# Fitting a small helical binder to a ChrR-like cupin

A glutamate sits on one strand of the target, a ChrR-like cupin domain-containing protein from Actinomycetes, and lends a negative charge to a site rich in small and nonpolar side chains. A series of variants of an 82-residue minibinder explored that site. Every structure and every shift in binding described here is a computational prediction, and none was observed in an experiment.

Target sequence: MTETLGPPVGHVHSAALPWVTAGPVGLQVLRVSPDTWVVRNRFQAGFRLPKHKHTGGVHAYTFSGRWQYAEYGIDYVAGTFIYEPPGSIHTLTVQEDSDILFTIQGAFIEFDEQENISGIVDGESTLNAYYALCDASGIPRPEGILR

Starting binder: MSKIEALVEAAIEAIEKGDYSLGEIFYYKLVDLSEESDTENAKELLRELNEFSEKYPISGSASVMKALLKVLRRFRERVRRR

Predicted structure:
């Protein structure tokens, strides 16, 4: 490869990447690199992701539905673009079935009842979860997830 | 190993590592799989998971997931003995 174009552009059509579901949660993983992960979530109304802290920035785009970061009380609906700065802390709540693209740098940190760090979720742990859900669903693990 | 047994192992591992969001996701998938299966192990697990949800509002909190861990460990031990 010549220096003229730099590193190659990667691509994948999202239809080539299976959705996996677990109760109210749908997950499709588009990209996992050492510092960034890109996922699409379909959440059913009533789903709640408890309070967590992001180590890096997050960009989110809502395709449909209605959900909130509960601490702000703002409805995020189709067309909403969100930037979450590094260190943001929030609780995700879903009021109507929602379809959201998240681009996440770093990880998010979960807390126990004493507010000690109890867990970390990052791109690699999410990819492992996605593969486990593929296996549980009888779906072959896709090869096209960008790295 | 059945899909249910493999996912029980994955859920135990997730909760032991403190990944409680993932633990919650695997809880829901275990309910889905148990509802879809006719095996005695699946019927037993579904009963236990339903009983669990009657005592605890299902969430990715540490306390709820640590309580779930006990249920999953007991199930795993019973299946291993069979």
């Amino acid at each position: 490869m010549t220096e003229t174009l730099g590193p190659p552009v990667g691509h994948v059509h999202s239809a080539a990447l299976p959705w996996v579901t677990a109760g109210p949660v749908g997950l499709q993983v588009l990209r996992v690199s050492p510092d960034t992960w890109v996922v699409r979530n379909r959440f059913q109304a009533g789903f709640r992701l408890p309070k967590h802290k992001h180590t890096g920035g997050v960009h989110a785009y809502t395709f449909s539905g209605r959900w909130q970061y509960a601490e702000y009380g703002i409805d995020y609906v189709a067309g909403t673009f969100i930037y979450e700065p590094p260190g943001s802390i929030h609780t995700l709540t879903v009021q109507e079935d929602s379809d959201i693209l998240f681009t996440i740098q770093g990880a998010f940190i979960e807390f126990d009842e004493q507010e000690n760090i109890s867990g970390i979720v990052d791109g690699e742990s999410t990819l492992n979860a996605y593969y486990a859900l593929c296996d549980a669903s009888g779906i072959p693990r896709p090869e096209g997830i960008l790295r | 190993m059945s899909k249910i047994e493999a996912l029980v192992e994955a859920a135990i591992e997730a909760i032991e590592k403190g990944d409680y969001s993932l633990g919650e996701i695997f809880y829901y998938k275990l309910v889905d799989l148990s509802e879809e299966s006719d095996t005695e192990n699946a019927k037993e697990l579904l009963r236990e998971l339903n009983e669990f949800s009657e005592k605890y509002p299902i969430s990715g909190s540490a306390s709820v997931m640590k309580a779930l861990l006990k249920v999953l460990r007991r199930f795993r031990e019973r299946v291993r003995r069979r």

Each round made one change to the reference, meaning the best design so far, and was compared with it.

## The middle of the second helix

In round 1, the Lys29→Phe substitution was predicted to reduce affinity sharply. Lys29, on the binder's second helix, lay against the target's Ala22, Leu133 and Ala136 and hydrogen-bonded to its Ser137 and the backbone of its Thr21. Phenylalanine offers a nonpolar surface but cannot make those bonds. The variant could not be placed reliably on the target, so its own contacts were unknown.

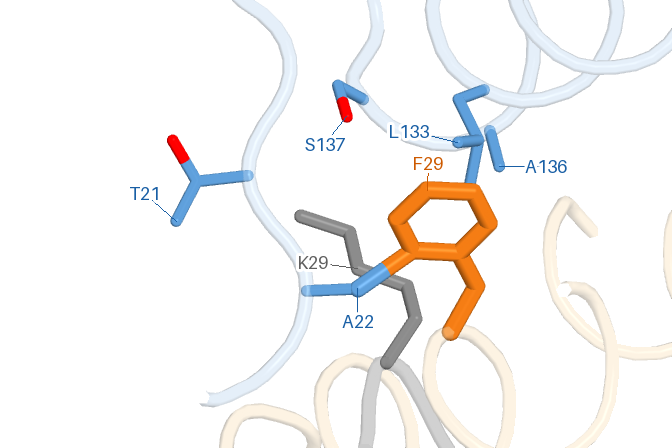
Lys29→Phe, with the old side chain in gray, the new one in orange, and target residues Thr21, Ala22, Leu133, Ala136 and Ser137 in blue. The close-ups each come from a single predicted structure, whose polar contacts are dashed; a bond that most other predictions lack is treated as absent in the text.

Lys29→Thr, in round 2, likely disfavored complex formation, and by a wide computed margin. Again no dependable arrangement emerged. Threonine can form hydrogen bonds, but it was probably too short to bridge the target's strand and helix as lysine had.

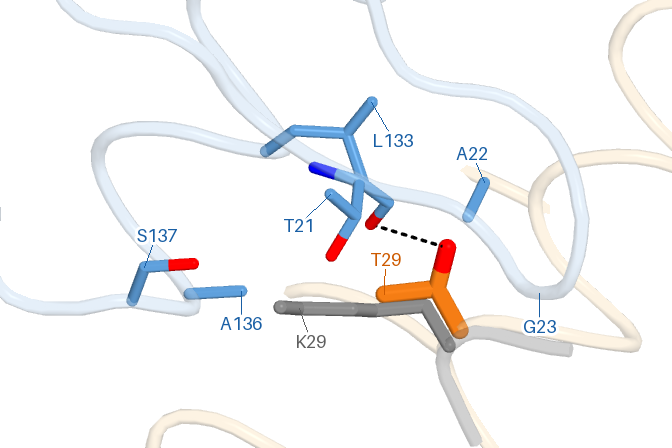
Lys29→Thr beside target residues Thr21, Ala22, Gly23, Leu133, Ala136 and Ser137.

After Lys29→Tyr in round 3, the binder was expected to hold the target far more loosely than the reference did. Tyrosine has both length and a hydrogen-bonding tip, yet the binder's position was again uncertain. A rigid, neutral ring was apparently a poor substitute for a flexible chain ending in a positive charge.

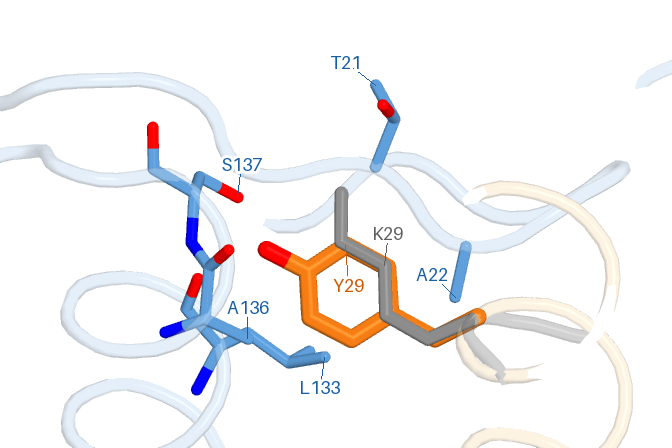
Lys29→Tyr, laid onto the earlier design's pose, with target residues Thr21, Ala22, Leu133, Ala136 and Ser137.

## Along the target's helix

In terms of predicted binding, round 4's Leu7→Ile was a large improvement, and the variant became the reference. Leu7, on the binder's first helix, had only grazed the target's Ala136, whereas isoleucine settled against both Ala132 and Ala136. Isoleucine branches closer to the backbone, which may have put its bulk where these small alanines left room.

Other contacts shifted too. The binder's Lys3 met target Ala136, its Gly18 backbone hydrogen-bonded to target Ser118, and its Asp19 bonded to the backbone of target Ile120. Meanwhile, binder Leu22 left target Ala129 and binder Lys29 left target Ala136, so the gain may have reflected a broader reseating.

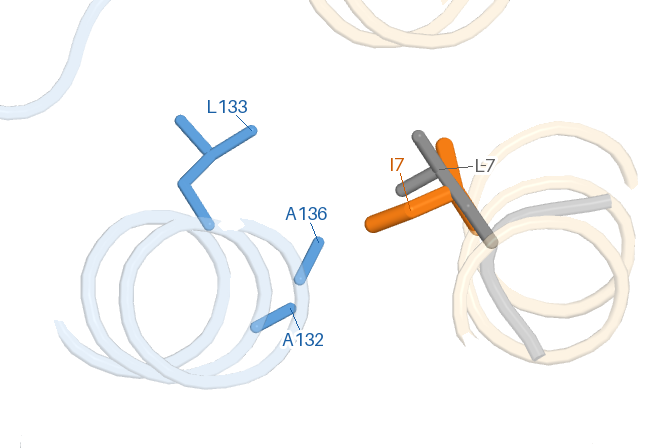
Leu7→Ile with target residues Ala132, Leu133 and Ala136.

Round 5 tested Lys29→Ser, and the predicted verdict was a heavy loss. In the new reference, lysine still linked the target's Thr21 and Ser137 while resting on its Ala22 and Leu133. Serine presumably could not span that distance, and the variant had no trustworthy binding geometry.

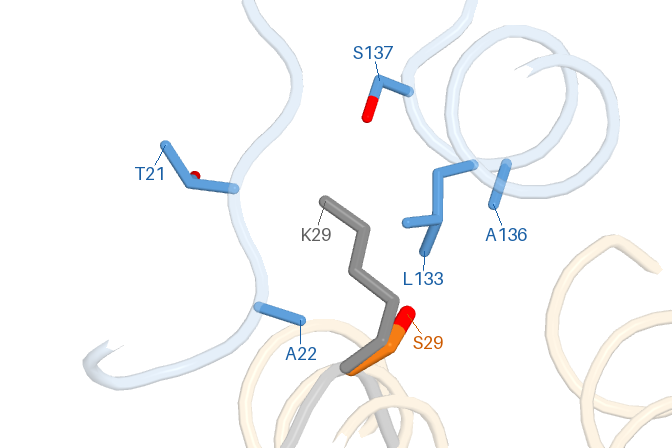
Lys29→Ser with target residues Thr21, Ala22, Leu133, Ala136 and Ser137.

Taken alone, the Phe26→Leu variant of round 6 was predicted to bind far less tightly than the reference. Phe26, on the binder's second helix, covered the target's Ala129, Ala132 and Leu133. With leucine, the binder's placement became doubtful, suggesting that this patch needed the breadth of a ring as well as nonpolar character.

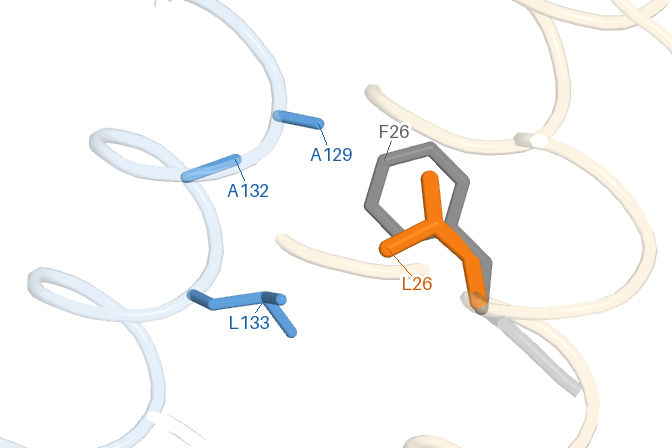
Phe26→Leu with target residues Ala129, Ala132 and Leu133.

In round 7, the Lys3→Arg substitution was neutral for computed affinity and was not kept. Both side chains reached from the binder's first helix to the target's Ala136. Either long stem could probably supply that contact, regardless of which charged group capped it.

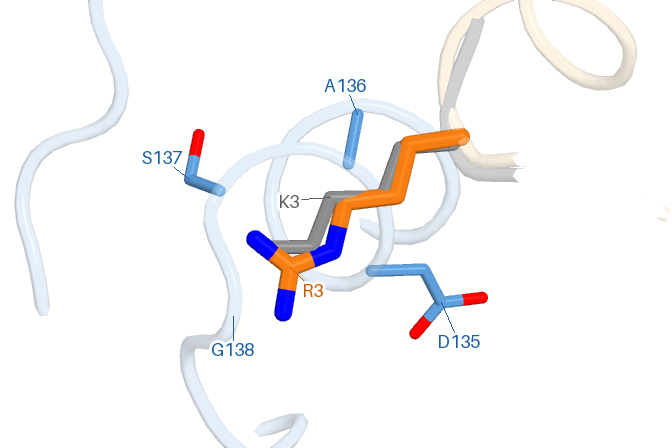
Lys3→Arg with target residues Asp135, Ala136, Ser137 and Gly138.

## The loop facing the target's strands

Asp19→Gln, in round 8, was predicted to favor complex formation, and it joined Ile7 in the reference. In this binder loop, aspartate had hydrogen-bonded to the backbone of target Ile120 but sat near the like charge of target Glu110. Glutamine kept the bond, shed the charge and reached target Val121, which the binder's Leu22 now touched as well. Either reduced repulsion or added packing could have explained the gain.

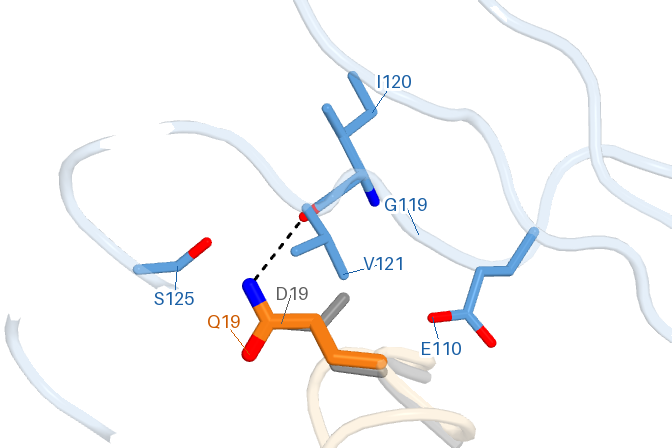
Asp19→Gln with target residues Glu110, Gly119, Ile120, Val121 and Ser125.

After Gln19→Glu in round 9, the modelled binder held on about as tightly as the reference, so glutamine stayed. Glutamate lost the bond to target Ile120 but remained against target Val121. Since a negative charge returned at no clear cost, the advantage over aspartate probably owed more to length and the Val121 contact than to neutrality.

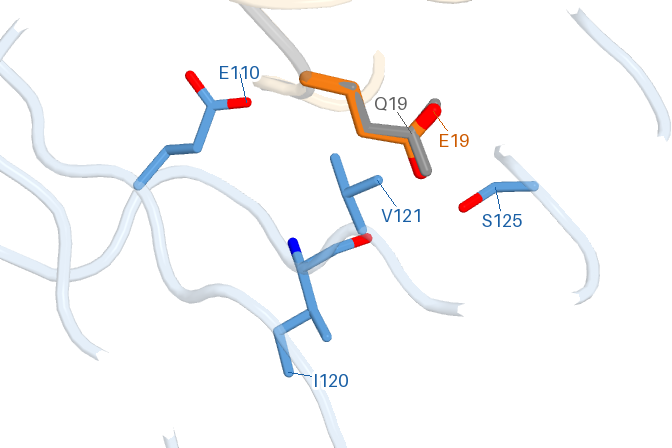
Gln19→Glu with target residues Glu110, Ile120, Val121 and Ser125.

## Around the target's loops and strands

For predicted binding, round 10's Glu24→Lys was neither a gain nor a loss, and it was set aside. Glu24, on the binder's second helix, had skimmed the target's Phe47 and Arg48. Lysine leaned on the former and hydrogen-bonded to the backbone of the latter. Elsewhere, target Glu113 gained hydrogen bonds from binder Ser63 but lost its contact with binder Ala62 and its salt bridge with binder Lys66. These exchanges may have cancelled out.

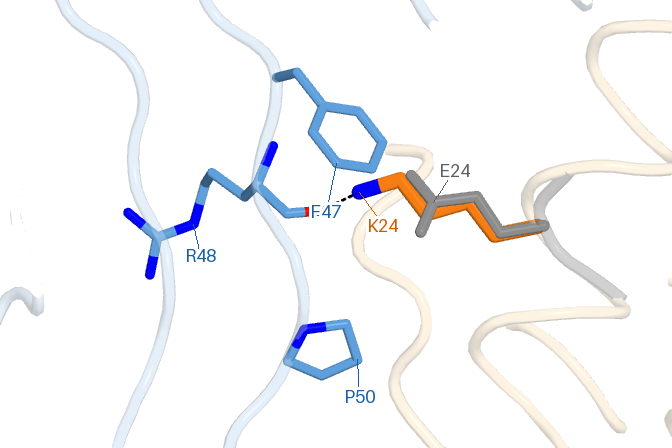
Glu24→Lys with target residues Phe47, Arg48 and Pro50.

On its own, Tyr28→His in round 11 gave a variant expected to bind about as tightly as the reference, which stayed unchanged. From the binder's second helix, either ring lay across the target's Ala22, Gly23 and Pro24. A flat face seemed to matter more there than tyrosine's hydroxyl.

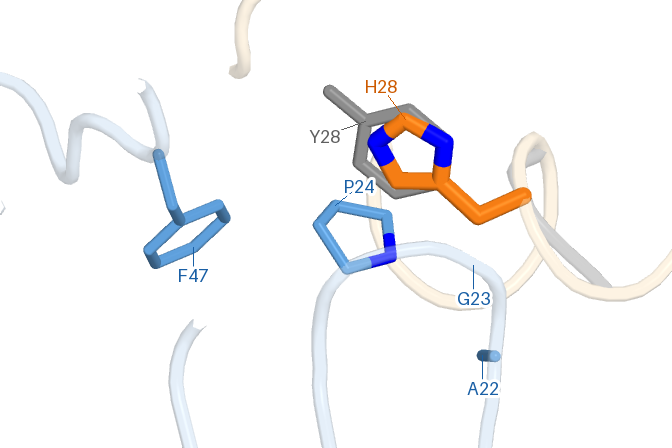
Tyr28→His with target residues Ala22, Gly23, Pro24 and Phe47.

The Ser63→Asp substitution of round 12 left predicted affinity about the same and was not adopted. On the binder's fourth helix, both residues touched target Glu113. Neighboring acids might repel, and the contacts did not explain why no penalty appeared.

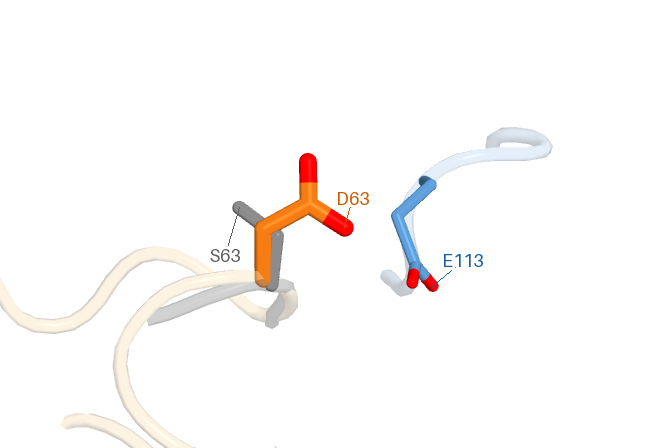
Ser63→Asp with target residue Glu113.

Tyr56→Asn, in round 13, likely left complex formation unaffected in the model, and the reference stood. Neither side chain at this binder loop position made lasting contact with the target, which fit the outcome.

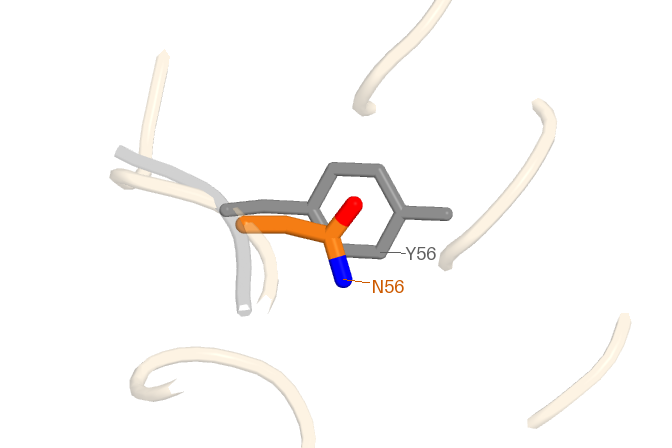
Tyr56→Asn, with no target residue close enough to be drawn.

After Lys17→Ile in round 14, the binder's predicted grip roughly matched that of the reference, so lysine remained. Both residues, on the binder's first helix, only brushed the target's Ser118 and Gly119. A more nonpolar side chain presumably had little to bury there.

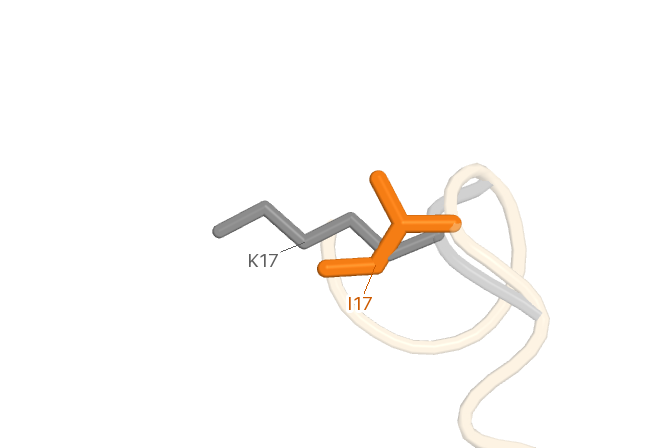
Lys17→Ile, with no target residue near enough to appear.

In terms of computed binding, round 15's Tyr28→Val was a step backward. Valine still met the target's Ala22 and Gly23 but missed its Pro24, which both tyrosine and histidine had covered. Rings often stack well on proline, so this was a plausible cause. New backbone hydrogen bonds formed elsewhere, but binder Ser21 also parted from target Phe108, and binder Ala62 and Lys66 lost their respective packing and salt bridge with target Glu113.

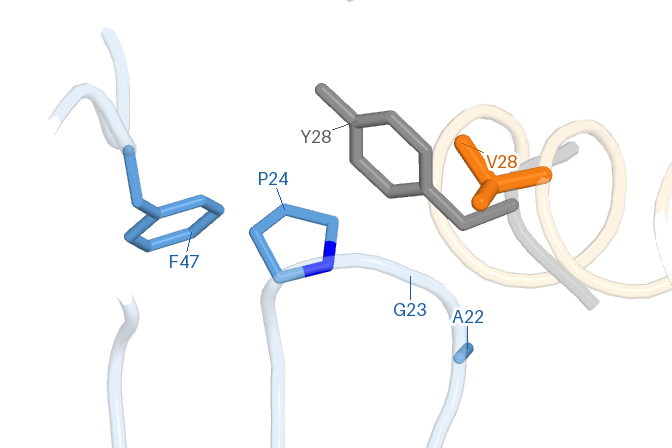
Tyr28→Val with target residues Ala22, Gly23, Pro24 and Phe47.

## The alanine face of the target's helix

Taken alone, round 16's Phe26→Val was predicted to make binding much weaker than in the reference. Where the ring had spanned the target's Ala129, Ala132 and Leu133, valine kept no consistent contact, although binder Lys29 regained target Ala136. As with leucine, the smaller side chain seemed unable to fill the space.

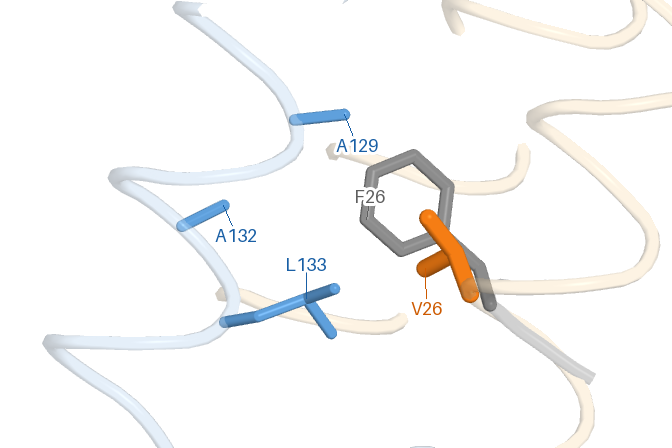
Phe26→Val with target residues Ala129, Ala132 and Leu133.

Round 17 tested Ile7→Tyr, and the computed verdict was a loss. Tyrosine kept isoleucine's contacts with target Ala132 and Ala136 and added hydrogen bonds to their backbones. Binder Ile25 also gained target Ala22, while binder Lys29 traded that residue for target Ala136. However, binder Phe26 slipped off target Leu133, and binder Asp32 lost its bond to the backbone of target Gly23. The bulky ring may have made its own contacts at the second helix's expense.

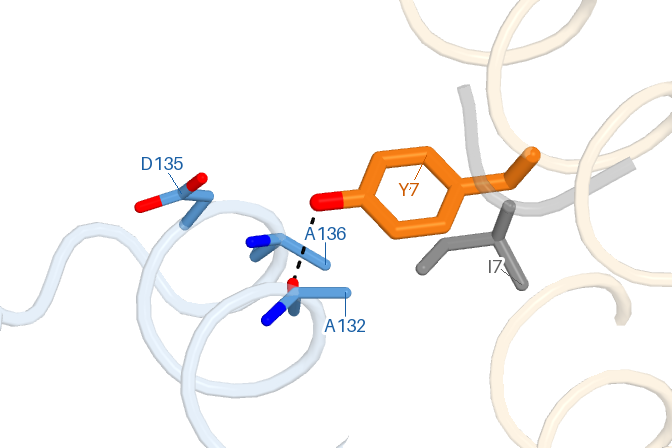
Ile7→Tyr with target residues Ala132, Asp135 and Ala136.

## The whole interface

The best design overall carried Leu7→Ile + Asp19→Gln and was predicted to bind far better than the start.

Final binder: MSKIEAIVEAAIEAIEKGQYSLGEIFYYKLVDLSEESDTENAKELLRELNEFSEKYPISGSASVMKALLKVLRRFRERVRRR

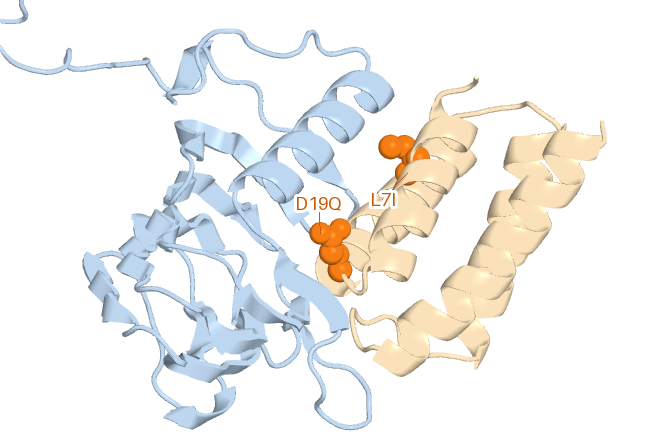
The final complex, with the target in pale blue, the binder in pale orange, and the side chains from Leu7→Ile + Asp19→Gln as orange spheres.

The predictions favored an interface carried by the binder's second helix. That meant a long, flexible lysine at 29 to link target Thr21 and Ser137, a broad phenylalanine at 26 for the target's nonpolar helix, and a tyrosine or histidine ring at 28 over target Pro24. Binder Tyr20 and Ser21 hydrogen-bonded to target Glu110, and binder Asp32 to target Gly23, though these positions were never varied.

On the binder's flanks, the predictions preferred a compact, branched isoleucine at 7 against the target's alanines, and glutamine or glutamate at 19, long enough to reach target Val121. Binder positions 3, 17, 24, 56 and 63 each tolerated the alternative tried. The changes to avoid, by these predictions, were giving up Lys29 for a ring or a short polar residue, shrinking the rings at 26 or 28 to aliphatic side chains, and crowding position 7 with tyrosine.